# A minibinder against a Megamimivirinae ankyrin repeat protein

## The starting design

The starting design was a 77-residue minibinder with a short strand and four helices, directed at an ankyrin repeat protein from Megamimivirinae.

Target sequence: MNYSETFFDQVSIKGNVKLLKCWLDSGLELKYTNIAFEFAESPEVLQWWLDSGLKIIYEDLDEYLHNEDIDMLNVWSKSGLPLIFSKNTSPIQSEEIIQWCIKNKVSKKVYMKKK

Starting binder sequence: PLRAVASDVPSEKSRELKALLRELRGGSRRERRRVVLRFLDRDGVRDFARAEAQVESSPLSPRRISELIEAIREMQQ

All structures and binding outcomes here are computed predictions, and none comes from an experiment.

The binder's helices 1 and 2 covered the target's Ile35 and Phe39, with basic side chains reaching nearby acidic residues. Helices 3 and 4 lay against a hydrophobic patch formed by the target's Phe7, Leu19 and Trp23, while the strand touched the target's Lys55 and Ile57.

Each variant was compared with its parent, the best design up to that point. All changes were in the binder, and target residues are identified as such.

## The strand and the helical face

Ala6→Ile + Ser14→Asn + Leu17→Asn made a far poorer predicted binder. Leu17 had rested on the target's Ile35 and Phe39, whereas Asn17 found no lasting partner, plausibly because a small amide covers a hydrophobic surface poorly. Ile6 lost alanine's contacts, and position 14 moved its hydrogen bond from the target's Asn34 to Thr33. The starting design remained the parent.

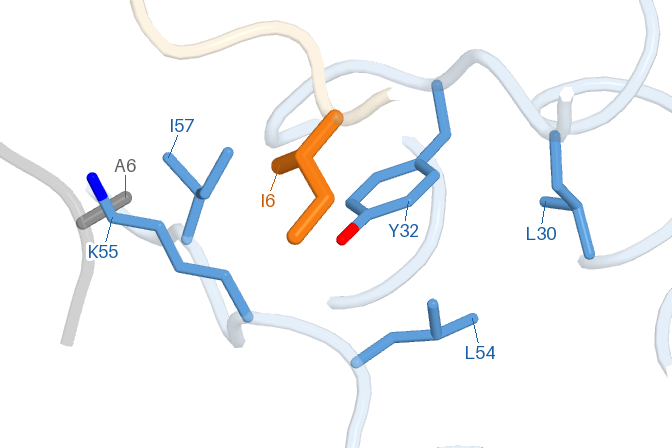
Ala6→Ile near target Tyr32, Lys55 and Ile57, with the old binder laid onto the new pose, the old side chain gray, the new one orange and target residues blue. Throughout, dashed lines are the polar contacts of just the one model drawn; the text goes by what most predictions agree on, which may be fewer bonds.

With Ala6→Ile + Arg32→Gln + Phe48→Ile, predicted binding was essentially unchanged. This time Ile6 reached the target's Tyr58, Pro82 and Ile84. Gln32 replaced a salt bridge to the target's Glu63 with hydrogen bonds to its Glu63 and Asn67, and Ile48 only grazed the target's Phe7, on which phenylalanine had packed. Gains and losses may have cancelled, and the changes were not kept.

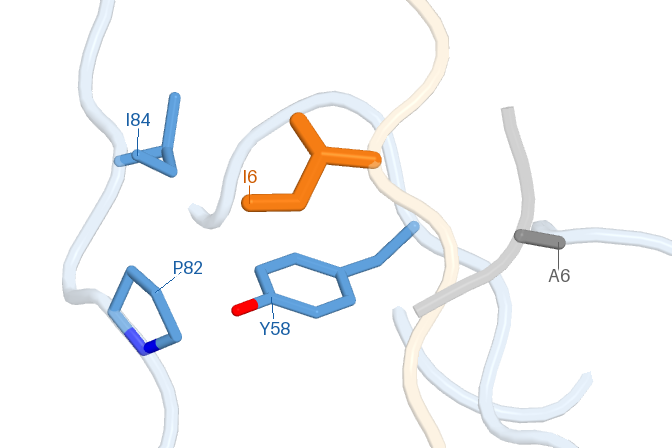
Ala6→Ile with target Tyr58, Pro82 and Ile84, the old binder laid onto the new pose.

Arg3→Ala + Val55→Lys ranked far worse and was dropped. No reliable pose emerged, so there were no new contacts to inspect. Arg3 had scarcely reached the target, but Val55 had packed on the target's Trp23, where a charge could be costly to bury.

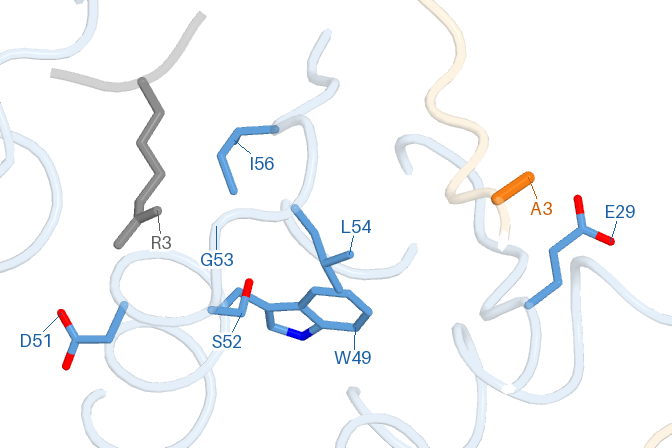
Arg3→Ala near target Ser52, Gly53 and Leu54, with the variant laid onto the parent's pose.

Leu17→Trp + Arg29→Leu + Asp47→Arg was predicted to diminish binding greatly, and again the binder could not be placed with confidence. The changes disturbed Leu17's packing on the target's Ile35 and Phe39, Arg29's salt bridge to the target's Asp69, and Asp47's hydrogen bonds to the target's Ser4 and Thr6. Any of these could have mattered, and the parent stayed.

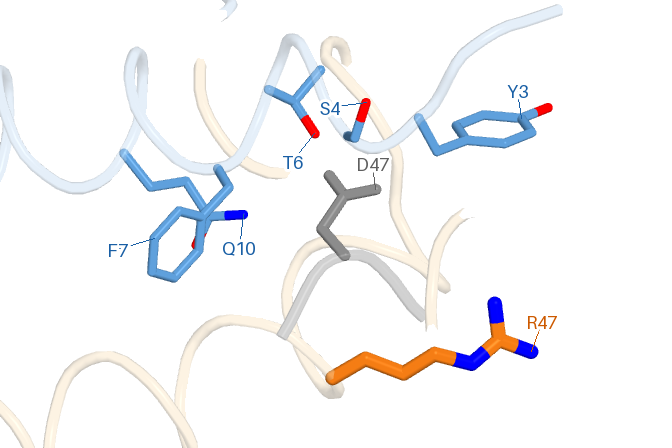
Asp47→Arg near target Ser4, Thr6 and Phe7, with the variant laid onto the parent's pose.

## Helix 3 and its neighbours

Arg25→Ser + Phe48→Tyr ranked better and became the parent. Tyr48, in helix 3, retained the ring's packing on the target's Phe7 and added a hydrogen bond to the target's Lys14. A hydroxyl seems suited to this border between aromatic and polar surface, although its effect was not isolated. In the loop, Arg25 had only brushed the target's His66, and Ser25 made no persistent contact.

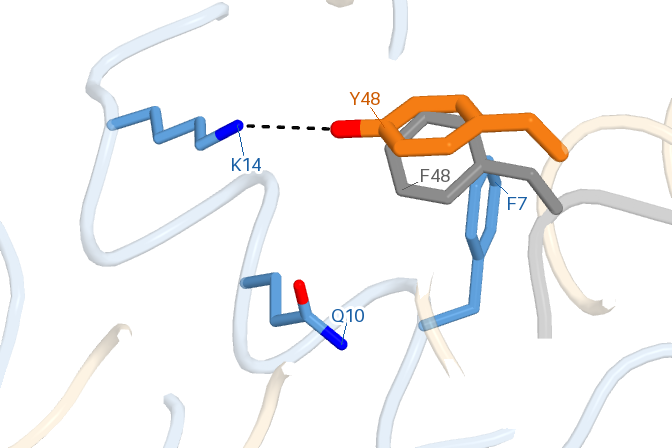
Phe48→Tyr with target Phe7, Gln10 and Lys14.

Predicted affinity decreased sharply with Lys13→Arg + Leu60→Glu + Leu68→Ile, which was discarded. Arg13 and Ile68 kept the partners of the residues they replaced. Glu60 stayed on the target's Ser26 but lost its Leu28, suggesting that a carboxylate was a poor substitute for a hydrophobic side chain in this loop. Asp47 also lost its hydrogen bond to the backbone of the target's Ser4.

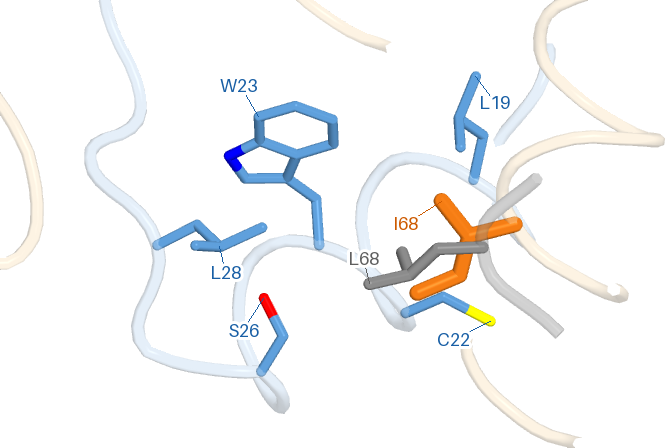
Leu68→Ile with target Leu19, Cys22 and Trp23.

Ser14→Tyr + Ala51→Leu gave a better predicted binder and was carried forward. Ser14, in helix 1, had offered just a hydrogen bond to the target's Asn34. Tyr14 packed on the target's Ile35, Glu38 and Glu59 and hydrogen-bonded to its Glu38 and Asp60, serving both the nonpolar and acidic parts of the site. Leu51 presented a larger side chain to the target's Phe7 and Trp23, which alanine had already touched. Ser7 also gained backbone pairing with the target's Tyr32. Either change, or both, could have supplied the gain.

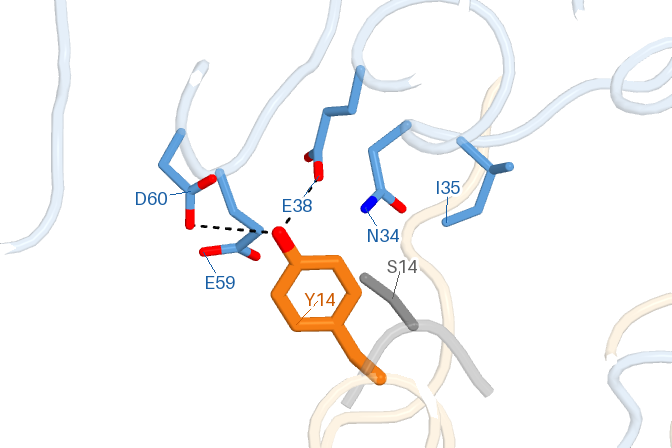
Ser14→Tyr with target Asn34, Ile35, Glu38, Glu59 and Asp60.

Arg3→Leu + Leu40→Tyr + Leu51→Trp ranked much worse and was not kept. Leu3 lost arginine's backbone pairing with the target's Leu30. Tyr40 kept leucine's partners and added the target's Ile13, while Trp51 left the target's Trp23 for its Gln10. Val9 lost its hold on the target's Thr33, Asn34 and Ile35, so the larger rings may have upset the fit elsewhere.

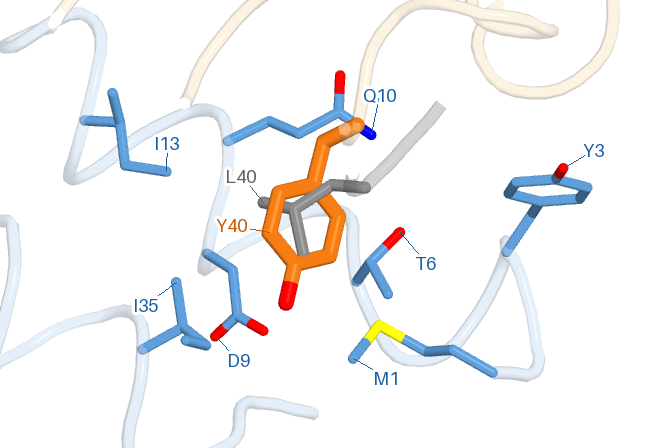
Leu40→Tyr with target Thr6, Gln10, Ile13 and Ile35.

For Lys18→Ala + Leu51→Trp, predicted binding was also greatly reduced, leaving the parent in place. Ala18 gave up the salt bridges to the target's Asp60 and Asp62. Trp51 reached the target's Ser4 and Phe8 as well as its Phe7 and Trp23, but Tyr14 lost contact with the target's Ile35 and Asp60. Both variants carrying Trp51 fared badly, which hints that the ring was too bulky, though neither tested it alone.

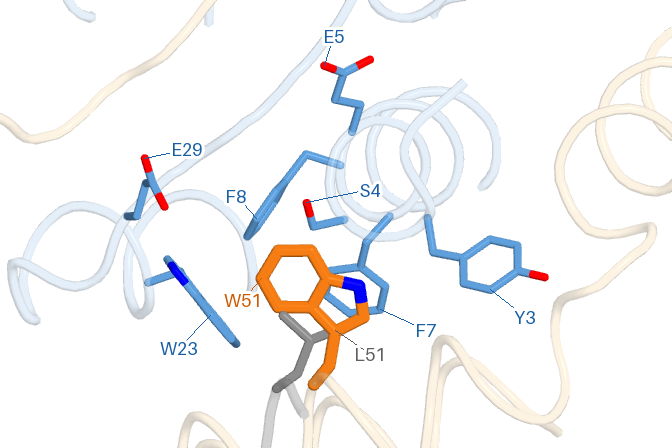
Leu51→Trp with target Ser4, Phe7, Phe8 and Trp23.

## The acidic edge and the hydrophobic patches

Val5→Ile + Tyr14→Phe + Leu60→Ile ranked about level with the parent and did not replace it. The pose shifted, and backbone pairing with the target's Leu30 and Tyr32 was lost. Phe14 lacked tyrosine's hydrogen bonds but packed on the target's Thr6, Thr33 and Ile35, while Ile5 and Ile60 made only glancing contacts. New salt bridges from the binder's Lys18 to the target's Glu38 and Glu59 may have compensated. The ring at position 14 thus appeared to matter more than its hydroxyl.

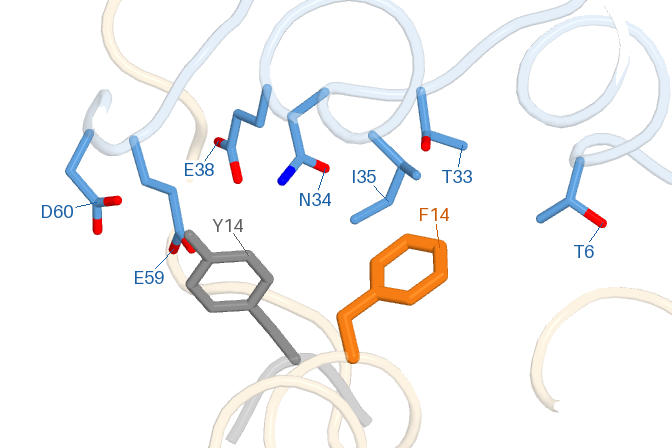
Tyr14→Phe with target Thr6, Thr33, Ile35, Glu38 and Asp60.

Arg32→His + Val55→Tyr was a much poorer predicted binder and was set aside. His32 kept a hydrogen bond to the target's Glu63 without the salt bridge, a loss that had been tolerated in the Gln32 variant. Suspicion therefore fell more on position 55. In a shifted pose, both Tyr55 and Leu51 lost the target's Trp23, as though the larger ring could not fit where valine had sat.

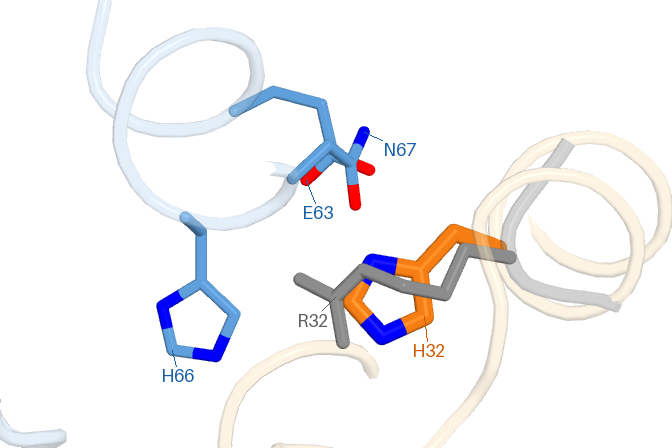
Arg32→His with target Glu63, His66 and Asn67.

Predicted affinity increased with Leu2→Gly + Lys13→Arg + Gln54→Ile, and this variant became the parent. Gln54 had touched the target's Leu28 and hydrogen-bonded to the backbone of its Glu29. Ile54 traded that bond for packing across the target's Tyr3, Trp23 and Leu28, and nearby Leu51 gained the target's Phe8. Gly2 and Arg13 made little or no contact, so fuller coverage of the hydrophobic patch was the likeliest explanation.

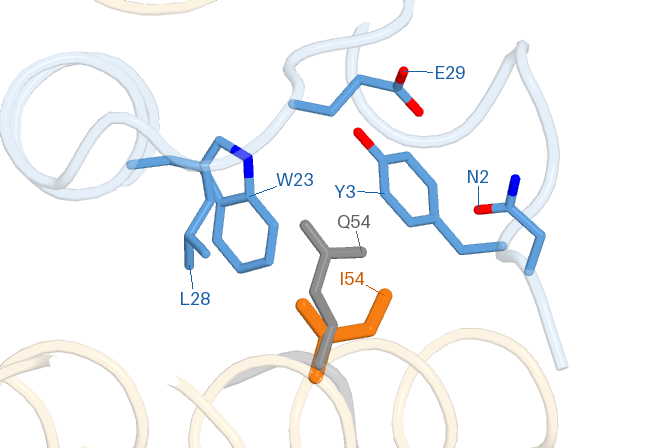
Gln54→Ile with target Tyr3, Trp23, Leu28 and Glu29.

Val5→Phe + Leu40→Val was predicted to diminish binding severely and was rejected. Val5 had packed on the target's Glu29 and Lys31 and paired with the backbone of its Leu30 and Tyr32, none of which Phe5 maintained. Val40 kept leucine's packing partners but lost a backbone hydrogen bond to the target's Thr6. Asp43 and Asp47 also lost hydrogen bonds to the target's Ser4. Since strand pairing had been lost before without penalty, these further losses may have contributed.

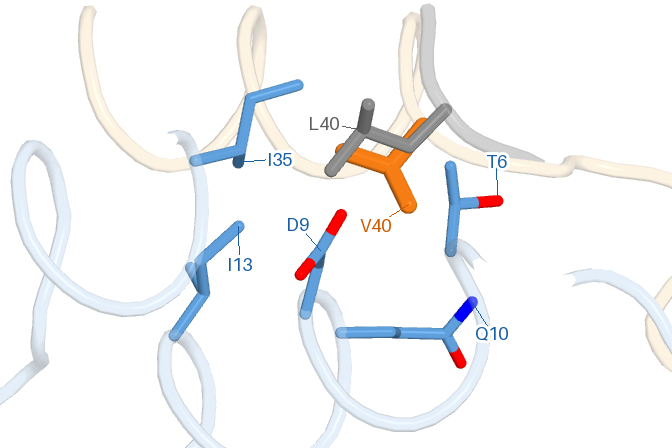
Leu40→Val with target Thr6, Gln10 and Ile35.

Tyr14→Glu + Leu60→Val ranked far below the parent, which was retained. Glu14 hydrogen-bonded to the target's Asn34, but it gave up the ring's packing and put a negative charge beside the target's Glu38 and Glu59, where repulsion would be expected. Val60 lost the target's Leu28 and hardly reached its Ser26. The pose shifted, breaking the pairing with the target's Leu30.

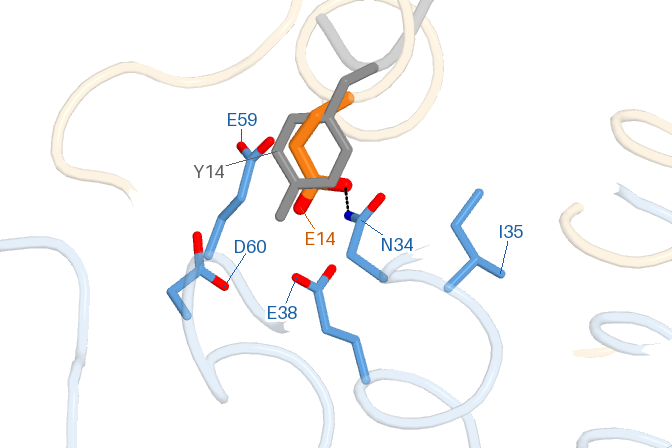
Tyr14→Glu with target Asn34, Glu38, Glu59 and Asp60.

## The loops and the target's N-terminal region

Leu37→Asn + Arg42→Pro + Asp47→Gln greatly reduced predicted binding and was not adopted. Leu37 had lain across the target's Gln10, Ile13 and Lys14, whereas Asn37 only skimmed its Ile13. Gln47 still packed on the target's Phe7 but lacked aspartate's hydrogen bonds to its Ser4, suggesting that the short carboxylate fitted better. Position 42 had no stable contact before or after, though proline might have constrained the loop.

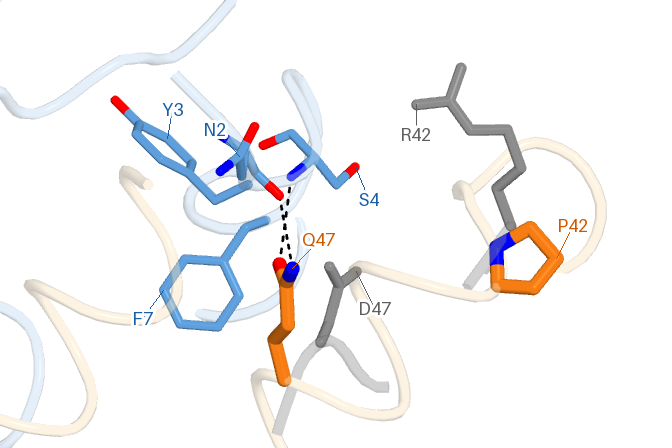
Asp47→Gln + Arg42→Pro near target Tyr3, Ser4 and Phe7, with the old binder laid onto the new pose.

Arg3→Tyr + Ile54→Gln made a far poorer predicted binder and was dropped. The binder took a different pose, in which neither new residue held onto the target. Position 3 lost its pairing with the target's Leu30, and position 54 its packing on the target's Tyr3, Trp23 and Leu28. This was consistent with a benefit from Ile54, but earlier parents had tolerated glutamine there, so the change at position 3 may have been just as important.

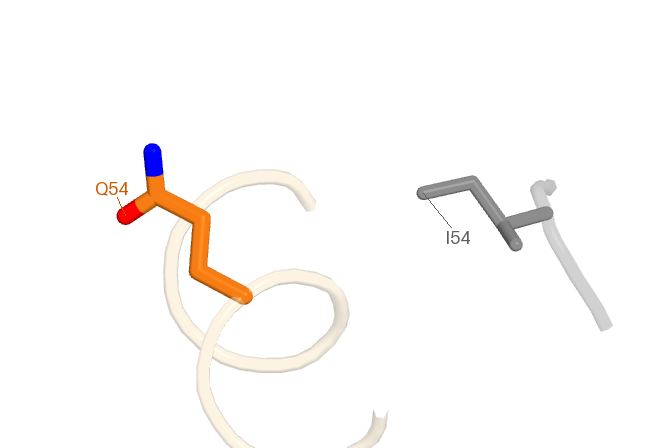
Ile54→Gln, with the old binder laid onto the new pose and no target residue near enough to draw.

With Ala4→Glu + Leu60→Pro, predicted affinity decreased steeply, and the parent stood. Glu4 packed on the target's Leu54, which alanine had merely grazed. Pro60 lost the target's Ser26 and Leu28, perhaps because its rigid ring reshaped the loop. The pose shifted, and hydrogen bonds to the target's Ser4 and His66 disappeared.

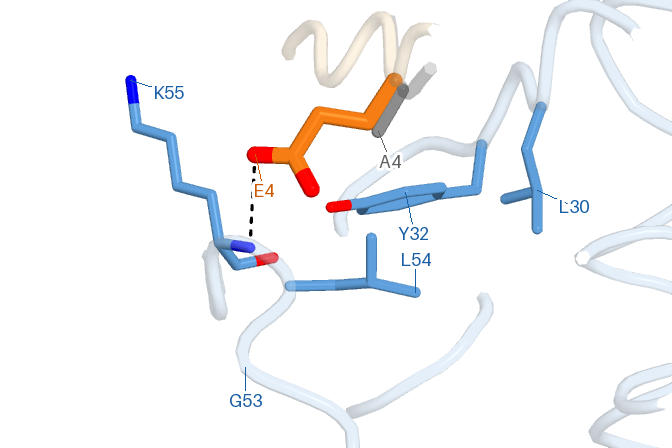
Ala4→Glu with target Leu30, Tyr32 and Leu54.

Leu40→Lys + Asp47→Phe ranked far worse, gave no dependable pose and was discarded. Lysine introduced a charge where leucine had packed on the target's Thr6, Gln10 and Ile35, and phenylalanine lacked the side-chain oxygens that could bond to the target's Ser4. Either mismatch could explain the result.

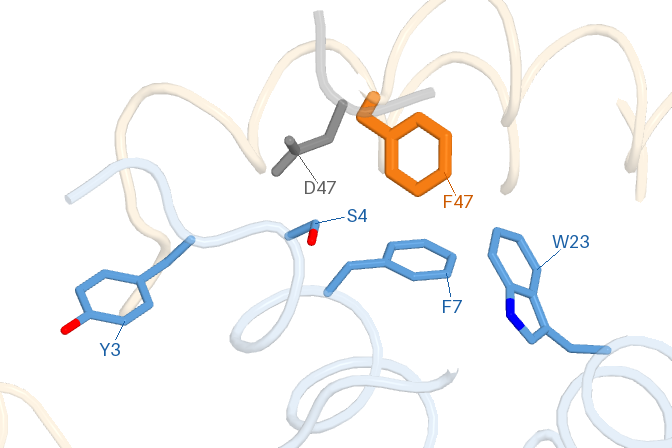
Asp47→Phe with target Tyr3, Ser4, Phe7 and Trp23.

## The resulting interface

The best design carried Leu2→Gly + Lys13→Arg + Ser14→Tyr + Arg25→Ser + Phe48→Tyr + Ala51→Leu + Gln54→Ile. It was a far better predicted binder than the starting design, with a confidently modelled interface.

Final binder sequence: PGRAVASDVPSERYRELKALLRELSGGSRRERRRVVLRFLDRDGVRDYARLEAIVESSPLSPRRISELIEAIREMQQ

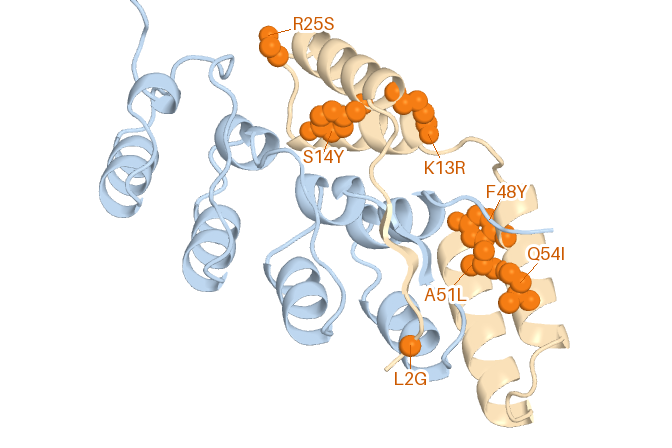
The final complex, with the target pale blue, the binder pale orange and side chains that differ from the start shown as orange spheres.

## What the target wants from a binder

Because changes always came in groups, the preferences at single positions are inferences. The predictions favored medium-sized aliphatic side chains over the target's Tyr3, Phe7, Phe8, Trp23 and Leu28, supplied by Leu51, Ile54, Val55 and Leu60. Tyr48 suited the edge of this patch, although its hydrogen bond to the target's Lys14 did not persist in the final model. Leu17, Leu37 and Leu40 covered a second surface around the target's Ile13, Ile35 and Phe39.

At the target's acidic edge, the predictions favored an aromatic ring at binder position 14, with Lys18, Arg29 and Arg32 providing salt bridges. They also favored keeping Asp47 beside the target's Ser4. Arg3, Val5 and Ser7 paired with the backbone of the target's Leu30 and Tyr32, and every variant that replaced Arg3 ranked far worse, for reasons a backbone contact does not fully explain.

The predictions argued against a negative charge at binder position 14, polar or charged replacements at 17, 37, 40, 55 and 60, and valine or proline at 60. Large rings at 5, 17, 40, 47, 51 and 55 appeared only in much poorer predicted binders, even when they reached more of the target.